The starting design was a 63-residue helical minibinder aimed at an RNA polymerase sigma factor of the Sigma-70 family, from Algoriphagus.

Target sequence: MGSTVDLFISRSPKKTSNSQPDDKALWQSVRKGNDLAFSSLFQRFSNLLFNYGMHFCYNRELVKDCIQELFTNIWNRRESLTEIDSVKYYLFKSFRNLLIQYINRDRKFCVDANEGQNFGESEPPIESSIIIQDSLNENEGRISSALSKISKRQREIVVLKYFNDLSYSEIASLMSITPASAHNLLSKALQCLRIVMKVFLLAFSFDYLV

Starting binder: MASDREIERKLYELFERAASTDPDSDEGVVAMWAFYSFAKRHGLPGAFRRLLRRLVRIWRRRS

Structure prediction before any mutation:
């Protein structure tokens, strides 16, 4: 996988249940200097953190650099790490804090991520963009417009809750809001998503029945 | 060359997650959002259309 963008698509380590030491077991082995456990921890979480970071900041290189620094810090400080209750929560909170610092230092390079979730530099080929627009143009425009009304914080909560299985209390702590605010943000996000996806599915059913 | 096969495999996983949910549930709505967003981000209109047709057929049988 090397240093290519493909390393973030890797599905290793396997999410299979039988060879899944719990996250705490990996964490304890990393603290003891086990580099295979460190690789397993990295492979388990790096893609999750990347996908989460890309909803927050659309600069791929900045998100990758942030993940690399996070895990480098963990390894370099492994002997002073403490026991923790939730490795996932710790990694997401540490990553979020570090990514905000990166964004603040490189504000100009991350502004594009706010405005349409472009990768900034990597655009689809113009032929692909034209084909997508031609076949989905009116419905795609409505869906894109409606999805742009979902706030960054609303998208973050959906990703944390439904793709990363953080609890409401963990999300509230990570985002520095109350659990009631987290519930409200998620409820409003789901309400918006439900409307948009129903319109999308109806439009696709009529246009693509065969 | 992000291995087009690996990207399409991930799209298939998102399809299966959506297919296993009630489309009117919170989980179904989020699963469909993820499926669409991944396909759009990676420019996969052919694979997306094929899987979407299957998804609509699956959901019609259950309702």
């Amino acid at each position: 996988m090397g240093s290519t963008v493909d390393l973030f698509i890797s599905r290793s380590p396997k999410k299979t249940s039988n060879s899944q030491p719990d996250d705490k077991a990996l964490w304890q082995s990393v603290r003891k200097g086990n580099d295979l456990a460190f690789s397993s921890l990295f492979q388990r979480f790096s893609n999750l953190l990347f996908n989460y970071g890309m909803h927050f900041c659309y600069n791929r290189e900045l998100v990758k650099d942030c993940i690399q620094e996070l895990f480098t810090n963990i390894w370099n400080r492994r002997e002073s790490l403490t026991e923790i209750d939730s490795v996932k929560y710790y990694l997401f909170k540490s990553f979020r804090n570090l990514l905000i610092q990166y964004i603040n230092r490189d504000r100009k390079f991350c502004v594009d991520a706010n405005e349409g979730q472009n990768f900034g530099e990597s655009e689809p080929p113009i032929e692909s963009s034209i084909i997508i627009q031609d076949s989905l143009n009116e419905n795609e425009g409505r869906i894109s417009s409606a999805l742009s009304k979902i706030s960054k914080r609303q998208r973050e909560i959906v990703v944390l809750k439904y793709f990363n299985d953080l609890s409401y209390s963990e999300i509230a702590s990570l985002m520095s809001i109350t659990p009631a605010s987290a519930h409200n943000l998620l409820s409003k996000a789901l309400q918006c998503l439900r409307i948009v996806m129903k319109v999308f599915l109806l439009a696709f059913s009529f246009d693509y029945l065969v | 060359m992000a291995s087009d096969r690996e990207i399409e495999r991930k799209l298939y996983e998102l399809f299966e997650r959506a297919a296993s949910t009630d489309p009117d549930s919170d989980e179904g709505v989020v699963a469909m959002w993820a499926f669409y967003s991944f396909a759009k981000r990676h420019g996969l209109p052919g694979a997306f259309r094929r899987l979407l047709r299957r998804l609509v057929r699956i959901w019609r049988r259950r309702s």

The binder's second helix laid Val29, Val30, Met32, Trp33, Ala34 and Tyr36 against a largely hydrophobic surface that included the target's Tyr162, Phe163, Leu193, Met197 and Phe200. Its third helix reached the target's Phe200, Leu201 and Phe204, while Asp26 and Lys40 formed salt bridges with the target's Arg194 and Glu140, respectively.

All structures and binding effects described here were computed, not measured. Every mutation was in the binder, and each design was built on, and compared with, the best design so far.

The first design carried Ala2Arg/Val29Glu/Arg41Phe. Ala2 had no steady contact, Val29 rested on the target's Leu193 and Arg194, and Arg41 grazed the target's Tyr58. In the prediction, the set seemed to hurt binding badly, and it was dropped. No reliable pose emerged. Burying a carboxylate against leucine is a plausible cost, though the three mutations were not separated.

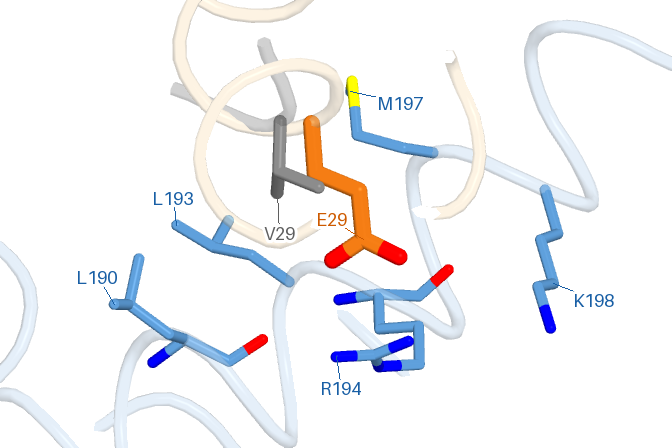
Val29Glu near the target's Leu193, Arg194 and Met197, with the old side chain gray, the new one orange and target residues blue. Throughout, dashed lines are the polar contacts of just the one model drawn; the description keeps to bonds found in a majority of the models.

Arg60Ser shortened a third-helix residue that only brushed the target's Ser205 and Leu209. All told, the variant was predicted to bind about as well, and it was not adopted. Ser60 made no steady contact. As the binder shifted, its Val56 reached the target's Ser205 and its Phe48 left the target's Phe200, perhaps an even trade.

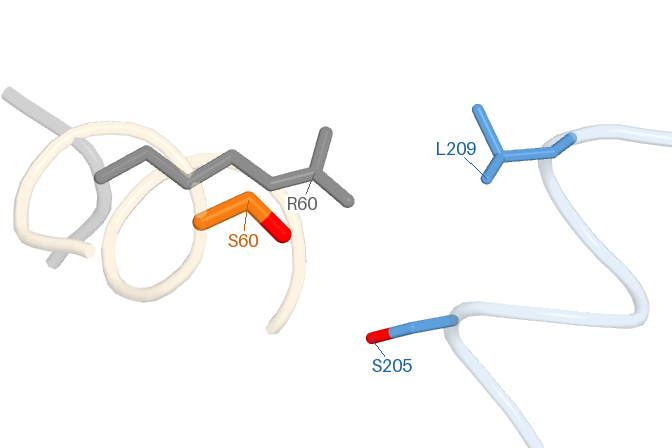
Arg60Ser beside the target's Ser205 and Leu209.

Next came Tyr36Val/Pro45Val. Tyr36 had hydrogen-bonded to the target's Glu140 and touched its Ile143 and Phe200, while Pro45 lay on the target's Ile132. The modelled interaction was essentially unaffected, so the starting design stayed. Val36 kept the target's Phe200, Val45 found its Leu136, and the binder's Trp33 gained the target's Arg155 in a shifted pose. Both the hydrogen bond and the salt bridge to the target's Glu140 were gone, suggesting they were replaceable.

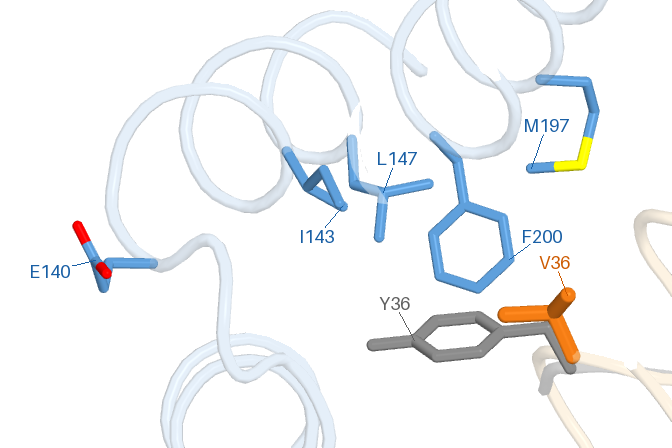
Tyr36Val among the target's Glu140, Ile143 and Phe200.

In Ala34Val/Lys40Glu/Gly43Tyr, Ala34 had sat against the target's Phe163, Lys40 had bonded to its Glu140 and Ser144, and Gly43 had no steady partner. Here the mutations lowered predicted binding and were discarded. The complex could not be modelled with confidence. Repulsion from the target's Glu140 or crowding by the larger side chains might have contributed.

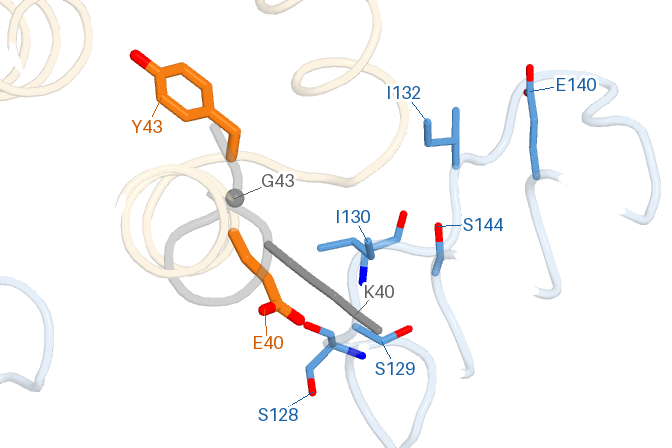
Lys40Glu and Gly43Tyr with the target's Ile130, Ile132, Glu140 and Ser144.

Arg41Phe was then tried alone, replacing the arginine that grazed the target's Tyr58. Predicted binding after this mutation was stronger, and it became the best design so far. Phe41 itself had no steady contact, so the benefit may have been indirect. The binder resettled, with Val29 gaining the target's Met197, Arg57 gaining its Tyr208, and Trp33 trading the target's Phe163 for its Arg155. Arg41Phe alone was thus unlikely to explain the first design's loss.

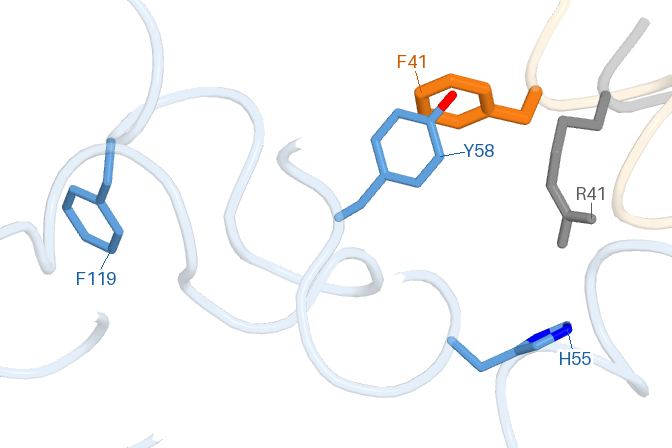
Arg41Phe near the target's His55, Tyr58 and Phe119.

Arg17Lys/Asp26Glu/Phe41Leu followed. Arg17 had skimmed the target's Phe163, and Phe41 had no steady partner. Asp26 touched the target's Leu190, hydrogen-bonded to its Tyr162 and paired with its Arg194. The combination seemed to hurt modelled binding and was set aside. Lys17 and Leu41 reached the target's Val5 and Met54, but Glu26 lost the salt bridge, and the binder's Val30 and Trp33 slipped off the target's Val158. Keeping the charge had not preserved the ion pair, possibly because glutamate is longer.

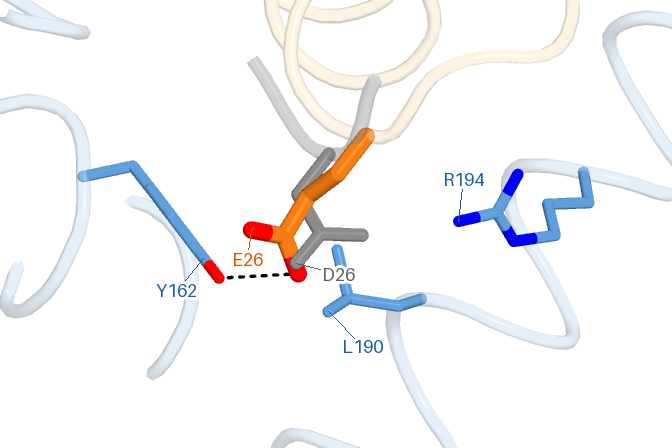
Asp26Glu beside the target's Tyr162, Leu190 and Arg194.

Ser25Asp/Lys40Tyr/Arg57Glu altered a serine just touching the target's Arg194, a lysine now without steady contacts, and an arginine hydrogen-bonded to the target's Tyr208. All told, the variant was expected to bind more weakly and was not kept. Tyr40 reached the target's Ile131 and Ile132, but Asp25 gained nothing and Glu57 lost contact. The binder's Val29 also left the target's Met197, and its Arg60 lost a hydrogen bond to the target's Ser205. These losses probably outweighed the new packing.

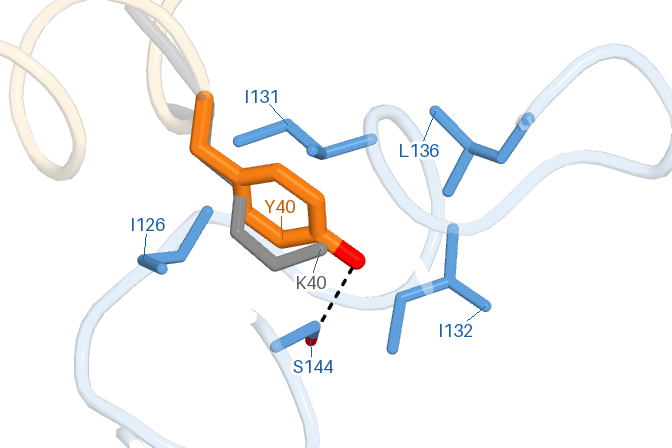
Lys40Tyr near the target's Ile131 and Ile132, with the old binder laid onto the new pose.

Met32Tyr/Trp33Gln/Pro45Gln involved the center of the interface. Met32 had lain on the target's Met197 and Phe200, and Trp33 on its Arg155, Val158 and Leu193, while Pro45 no longer had a steady partner. The predicted interaction suffered greatly, and the set was rejected. There was no dependable pose to inspect, but replacing a large ring with a polar amide on a greasy surface was a likely cause.

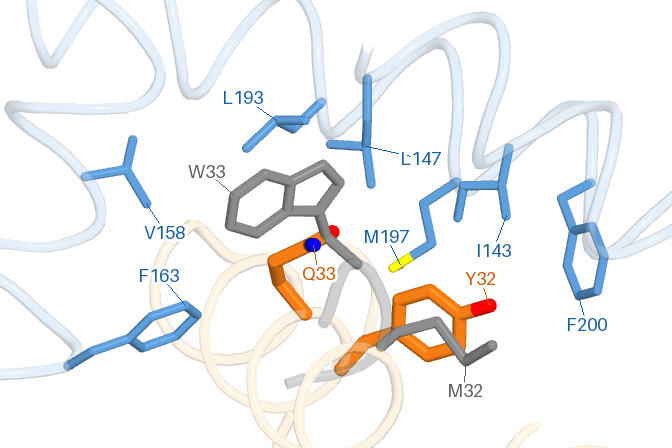
Trp33Gln and Met32Tyr with the target's Val158, Leu193, Met197 and Phe200.

Lys40Arg, made alone, kept the positive charge at a position with no steady contact. Here the mutation lowered computed binding, so lysine stayed. The pose shifted and Arg40 formed a salt bridge with the target's Glu127. The contacts did not explain the decline: an added ion pair need not improve a design.

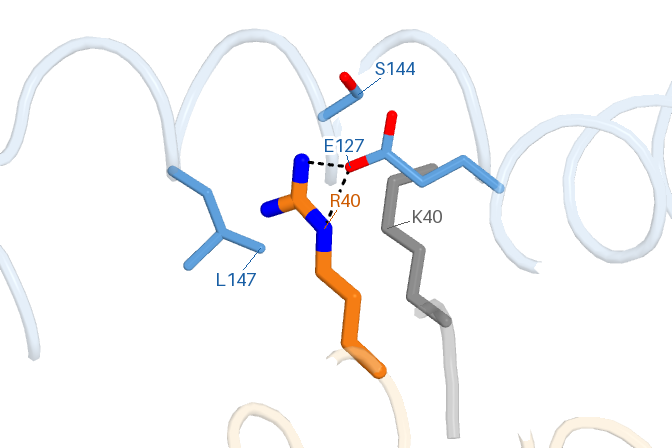
Lys40Arg with the target's Glu127, Ser144 and Leu147.

Val29Lys changed the residue nestled among the target's Leu193, Arg194 and Met197. Binding after this mutation was predicted to be weaker, and valine was retained. Lys29 lost the target's Met197. Despite small gains elsewhere, the target's Arg194 also lost its salt bridge to the binder's Asp26 and its hydrogen bond to the backbone of the binder's Asp24. A long, positive side chain probably suited neither the hydrophobic patch nor the neighboring arginine.

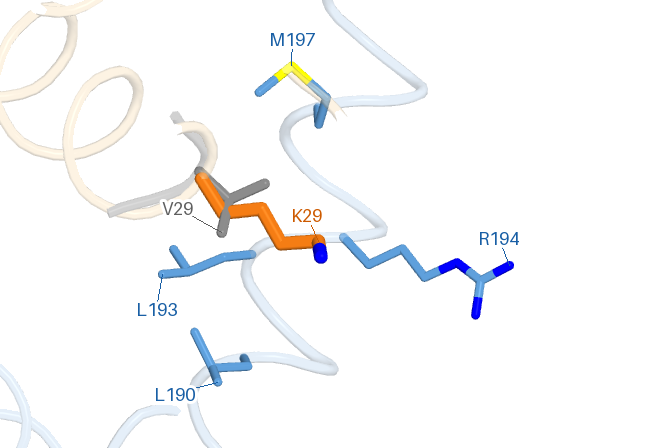
Val29Lys among the target's Leu193, Arg194 and Met197.

Asp26Ala/Val29Ser trimmed both the aspartate bonded to the target's Tyr162 and Arg194 and the valine on that same patch. The pair seemed to hurt binding in the model and went no further. Ala26 still touched the target's Tyr162 and Leu190 but could make neither polar bond, and Ser29 reached only the target's Leu193. The binder's Asp24 also let go of the target's Arg194. Either mutation could have loosened this corner.

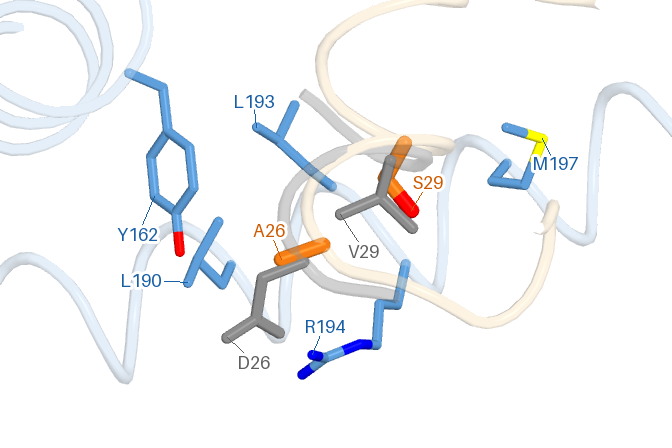
Val29Ser and Asp26Ala with the target's Tyr162, Leu193, Arg194 and Met197.

Asp26Glu/Lys40Pro/Arg49Gly again changed the partner of the target's Tyr162 and Arg194, along with the uncommitted Lys40 and an Arg49 that brushed the target's Glu140 and Phe204. All told, the variant was predicted to bind far more weakly and was abandoned. No trustworthy pose was found. Proline and glycine both tend to destabilize the body of a helix, so the binder's own fold may have suffered.

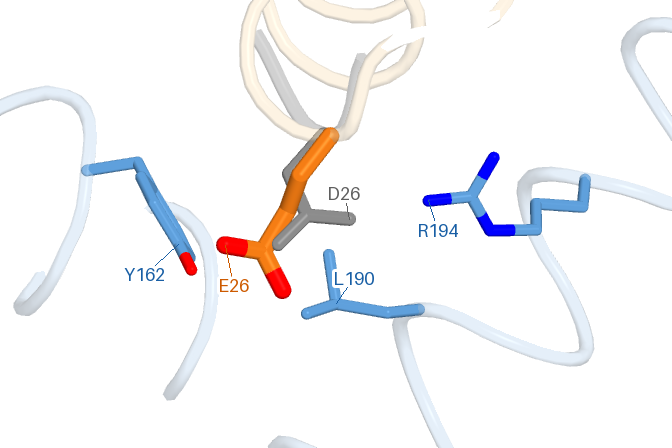
Asp26Glu facing the target's Tyr162, Leu190 and Arg194.

Pro23Val/Arg53Glu changed two peripheral residues, which lightly touched the target's Met197 and Asp207, respectively. The computed interaction suffered, and neither was carried forward. Val23 skimmed the target's Met197 and Leu201, while Glu53 settled against its Phe204. These contacts offered little explanation, although a negative charge near the target's Asp207, or a more flexible loop, could have been unfavorable.

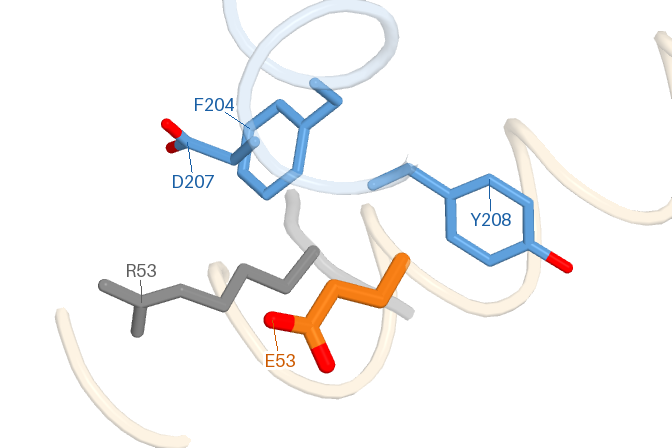
Arg53Glu near the target's Phe204, Asp207 and Tyr208.

In Asp26Arg/Phe48Glu/Arg53Asp, Asp26 had paired with the target's Arg194, Phe48 had rested on its Phe200, and Arg53 had grazed its Asp207. Here the mutations sharply lowered predicted binding and were dropped. The binder could not be placed reliably. Each change was suspect, since two could bring like charges together and the other put a carboxylate in place of an aromatic contact.

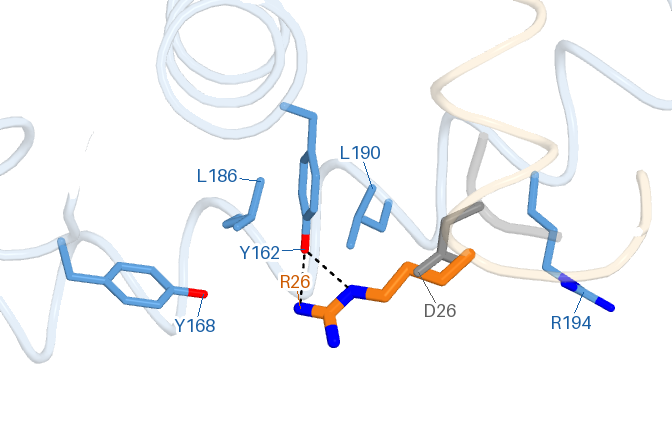
Asp26Arg with the target's Tyr162, Leu190 and Arg194.

Arg17Asn/Met32Phe replaced the arginine skimming the target's Phe163 and the methionine on its Met197 and Phe200. Modelled binding after these mutations was stronger, making this the best design so far. Asn17 merely brushed the target's Arg11, whereas Phe32 kept both of methionine's partners and added the target's Leu201. The binder's Trp33 moved from the target's Arg155 and Val158 toward its Ile143 and hydrogen-bonded to the backbone of its Leu193. The binder's Asp24 also paired with the target's Lys198. Broader hydrophobic packing by Phe32 may have helped, but it was never tested alone.

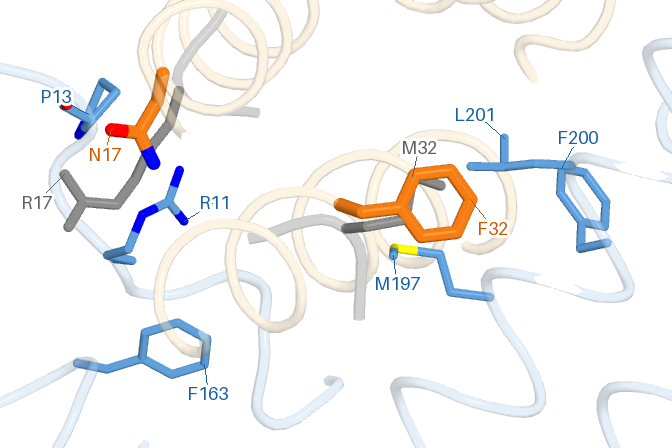
Met32Phe and Arg17Asn with the target's Arg11, Met197, Phe200 and Leu201.

Val29Pro/Trp33Tyr/Gly46Arg came next. Val29 lay on the target's Leu193, Arg194 and Met197, Trp33 touched its Ile143, Leu147, Leu193, Val196 and Met197, and Gly46 had no steady contact. In the prediction the trio seemed to help binding, and all three were carried forward. The binder took up a different pose. Pro29 kept valine's partners, Arg46 found none, and Tyr33 hydrogen-bonded to the target's His55 while touching its Arg155, Phe163 and Leu193. Proline is compact, nonpolar and often tolerated near a helix's start, and tyrosine offers a ring with a polar tip. Either could have favored the new arrangement.

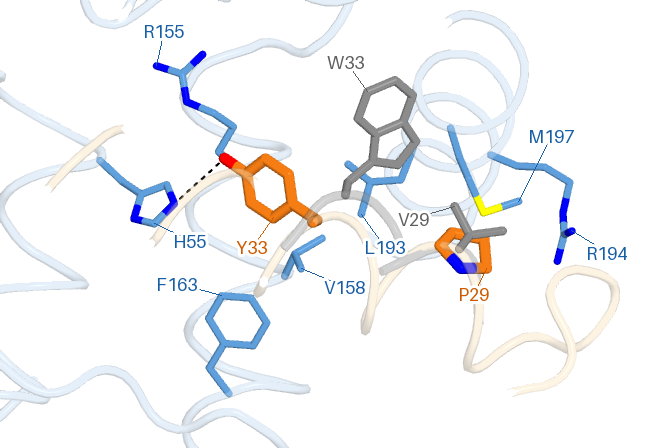
Trp33Tyr and Val29Pro with the target's His55, Arg155, Phe163, Leu193 and Met197.

In that pose, the residues changed by Lys40Arg/Pro45Gly/Leu52Met had distinct partners. Lys40's backbone hydrogen-bonded to the target's Tyr58, Pro45 touched its Ile130, and Leu52 lay on its Phe200 and Phe204. All told, the variant was predicted to bind more strongly and became the best design so far. Arg40 now leaned on the target's Ile130, which Gly45 only grazed. Met52 added the target's Leu201, and the binder's Phe48 gained its Phe204, suggesting a snugger third helix. Since Lys40Arg alone had been unfavorable, its effect either depended on context or was outweighed here.

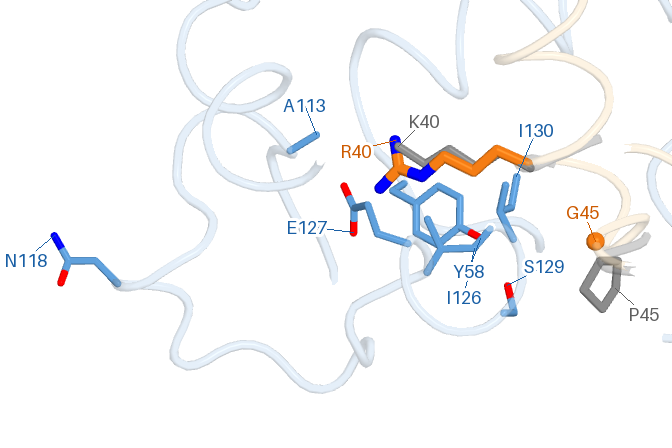
Lys40Arg and Pro45Gly with the target's Tyr58, Ser129 and Ile130.

Ser3Met/Phe41Gly/Arg60Leu changed a serine with no steady contact and an arginine hydrogen-bonded to the target's Ser205. It also removed Phe41, which by now lay against the target's Met54, His55 and Tyr58, with a backbone hydrogen bond to the target's Arg60. The predicted interaction suffered severely, and the set was rejected. None of the new residues made steady contact. The binder's Tyr33 lost its bond to the target's His55, and its Phe48 and Arg49 left the target's Ile130. Losing the ring was the likeliest cause, as Arg60Ser had been tolerated, albeit in an earlier pose.

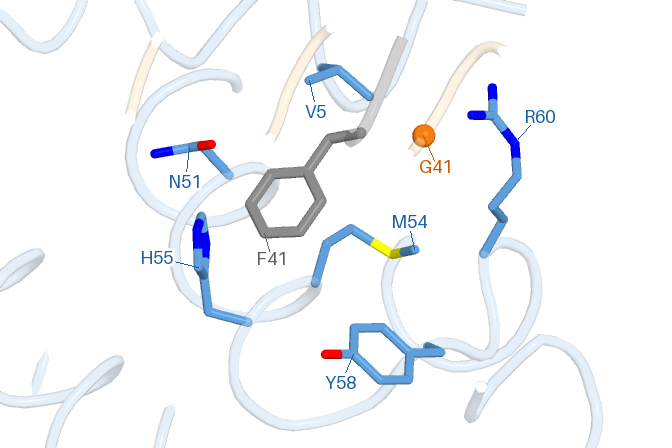
Phe41Gly beside the target's Met54, His55 and Tyr58.

The best design overall therefore combined Arg17Asn/Val29Pro/Met32Phe/Trp33Tyr/Lys40Arg/Arg41Phe/Pro45Gly/Gly46Arg/Leu52Met. It was predicted to bind far better than the starting design, with a confidently modelled interface.

Its sequence: MASDREIERKLYELFENAASTDPDSDEGPVAFYAFYSFARFHGLGRAFRRLMRRLVRIWRRRS

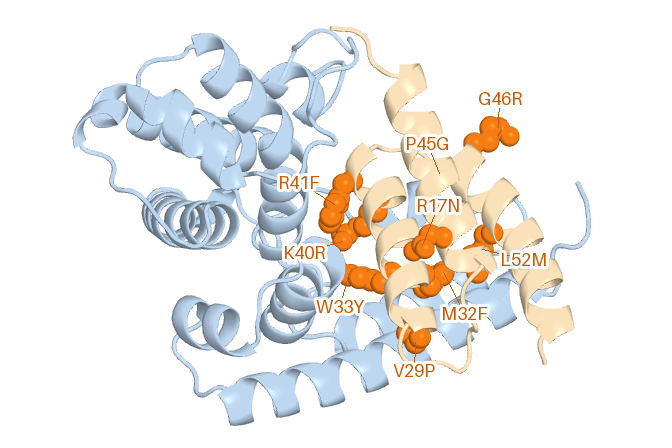
The whole final complex, with the target pale blue, the binder pale orange and side chains that differ from the start as orange spheres.

The predictions favored a broad hydrophobic face covering the target's Leu193, Met197, Phe200, Leu201 and Phe204. On the binder, that meant a compact nonpolar residue at 29, phenylalanine at 32 and 48, methionine at 52, and Val56 and Trp59 beside the target's Leu201. Binder residues Val30 and Ala34 covered the target's Phe163, while Tyr36, Arg40, Phe48 and Arg49 gathered around the target's Ile130. Aromatic rings were favored at binder positions 33 and 41, where tyrosine hydrogen-bonded to the target's His55 and phenylalanine lay on its Met54, His55 and Tyr58. Only Arg41Phe was shown to be favorable on its own.

Polar contacts depended more on the pose. The target's Arg194 ended up bonded to the backbone of the binder's Pro23 and Ser25 rather than to Asp26, although every design that replaced that aspartate, always alongside other mutations, fared worse. The predictions argued most directly against lysine at binder position 29. With less certainty, they disfavored other polar residues there, loss of the rings at 33, 41 and 48, acidic residues at 53 and 57, and proline at 40 in the body of the second helix.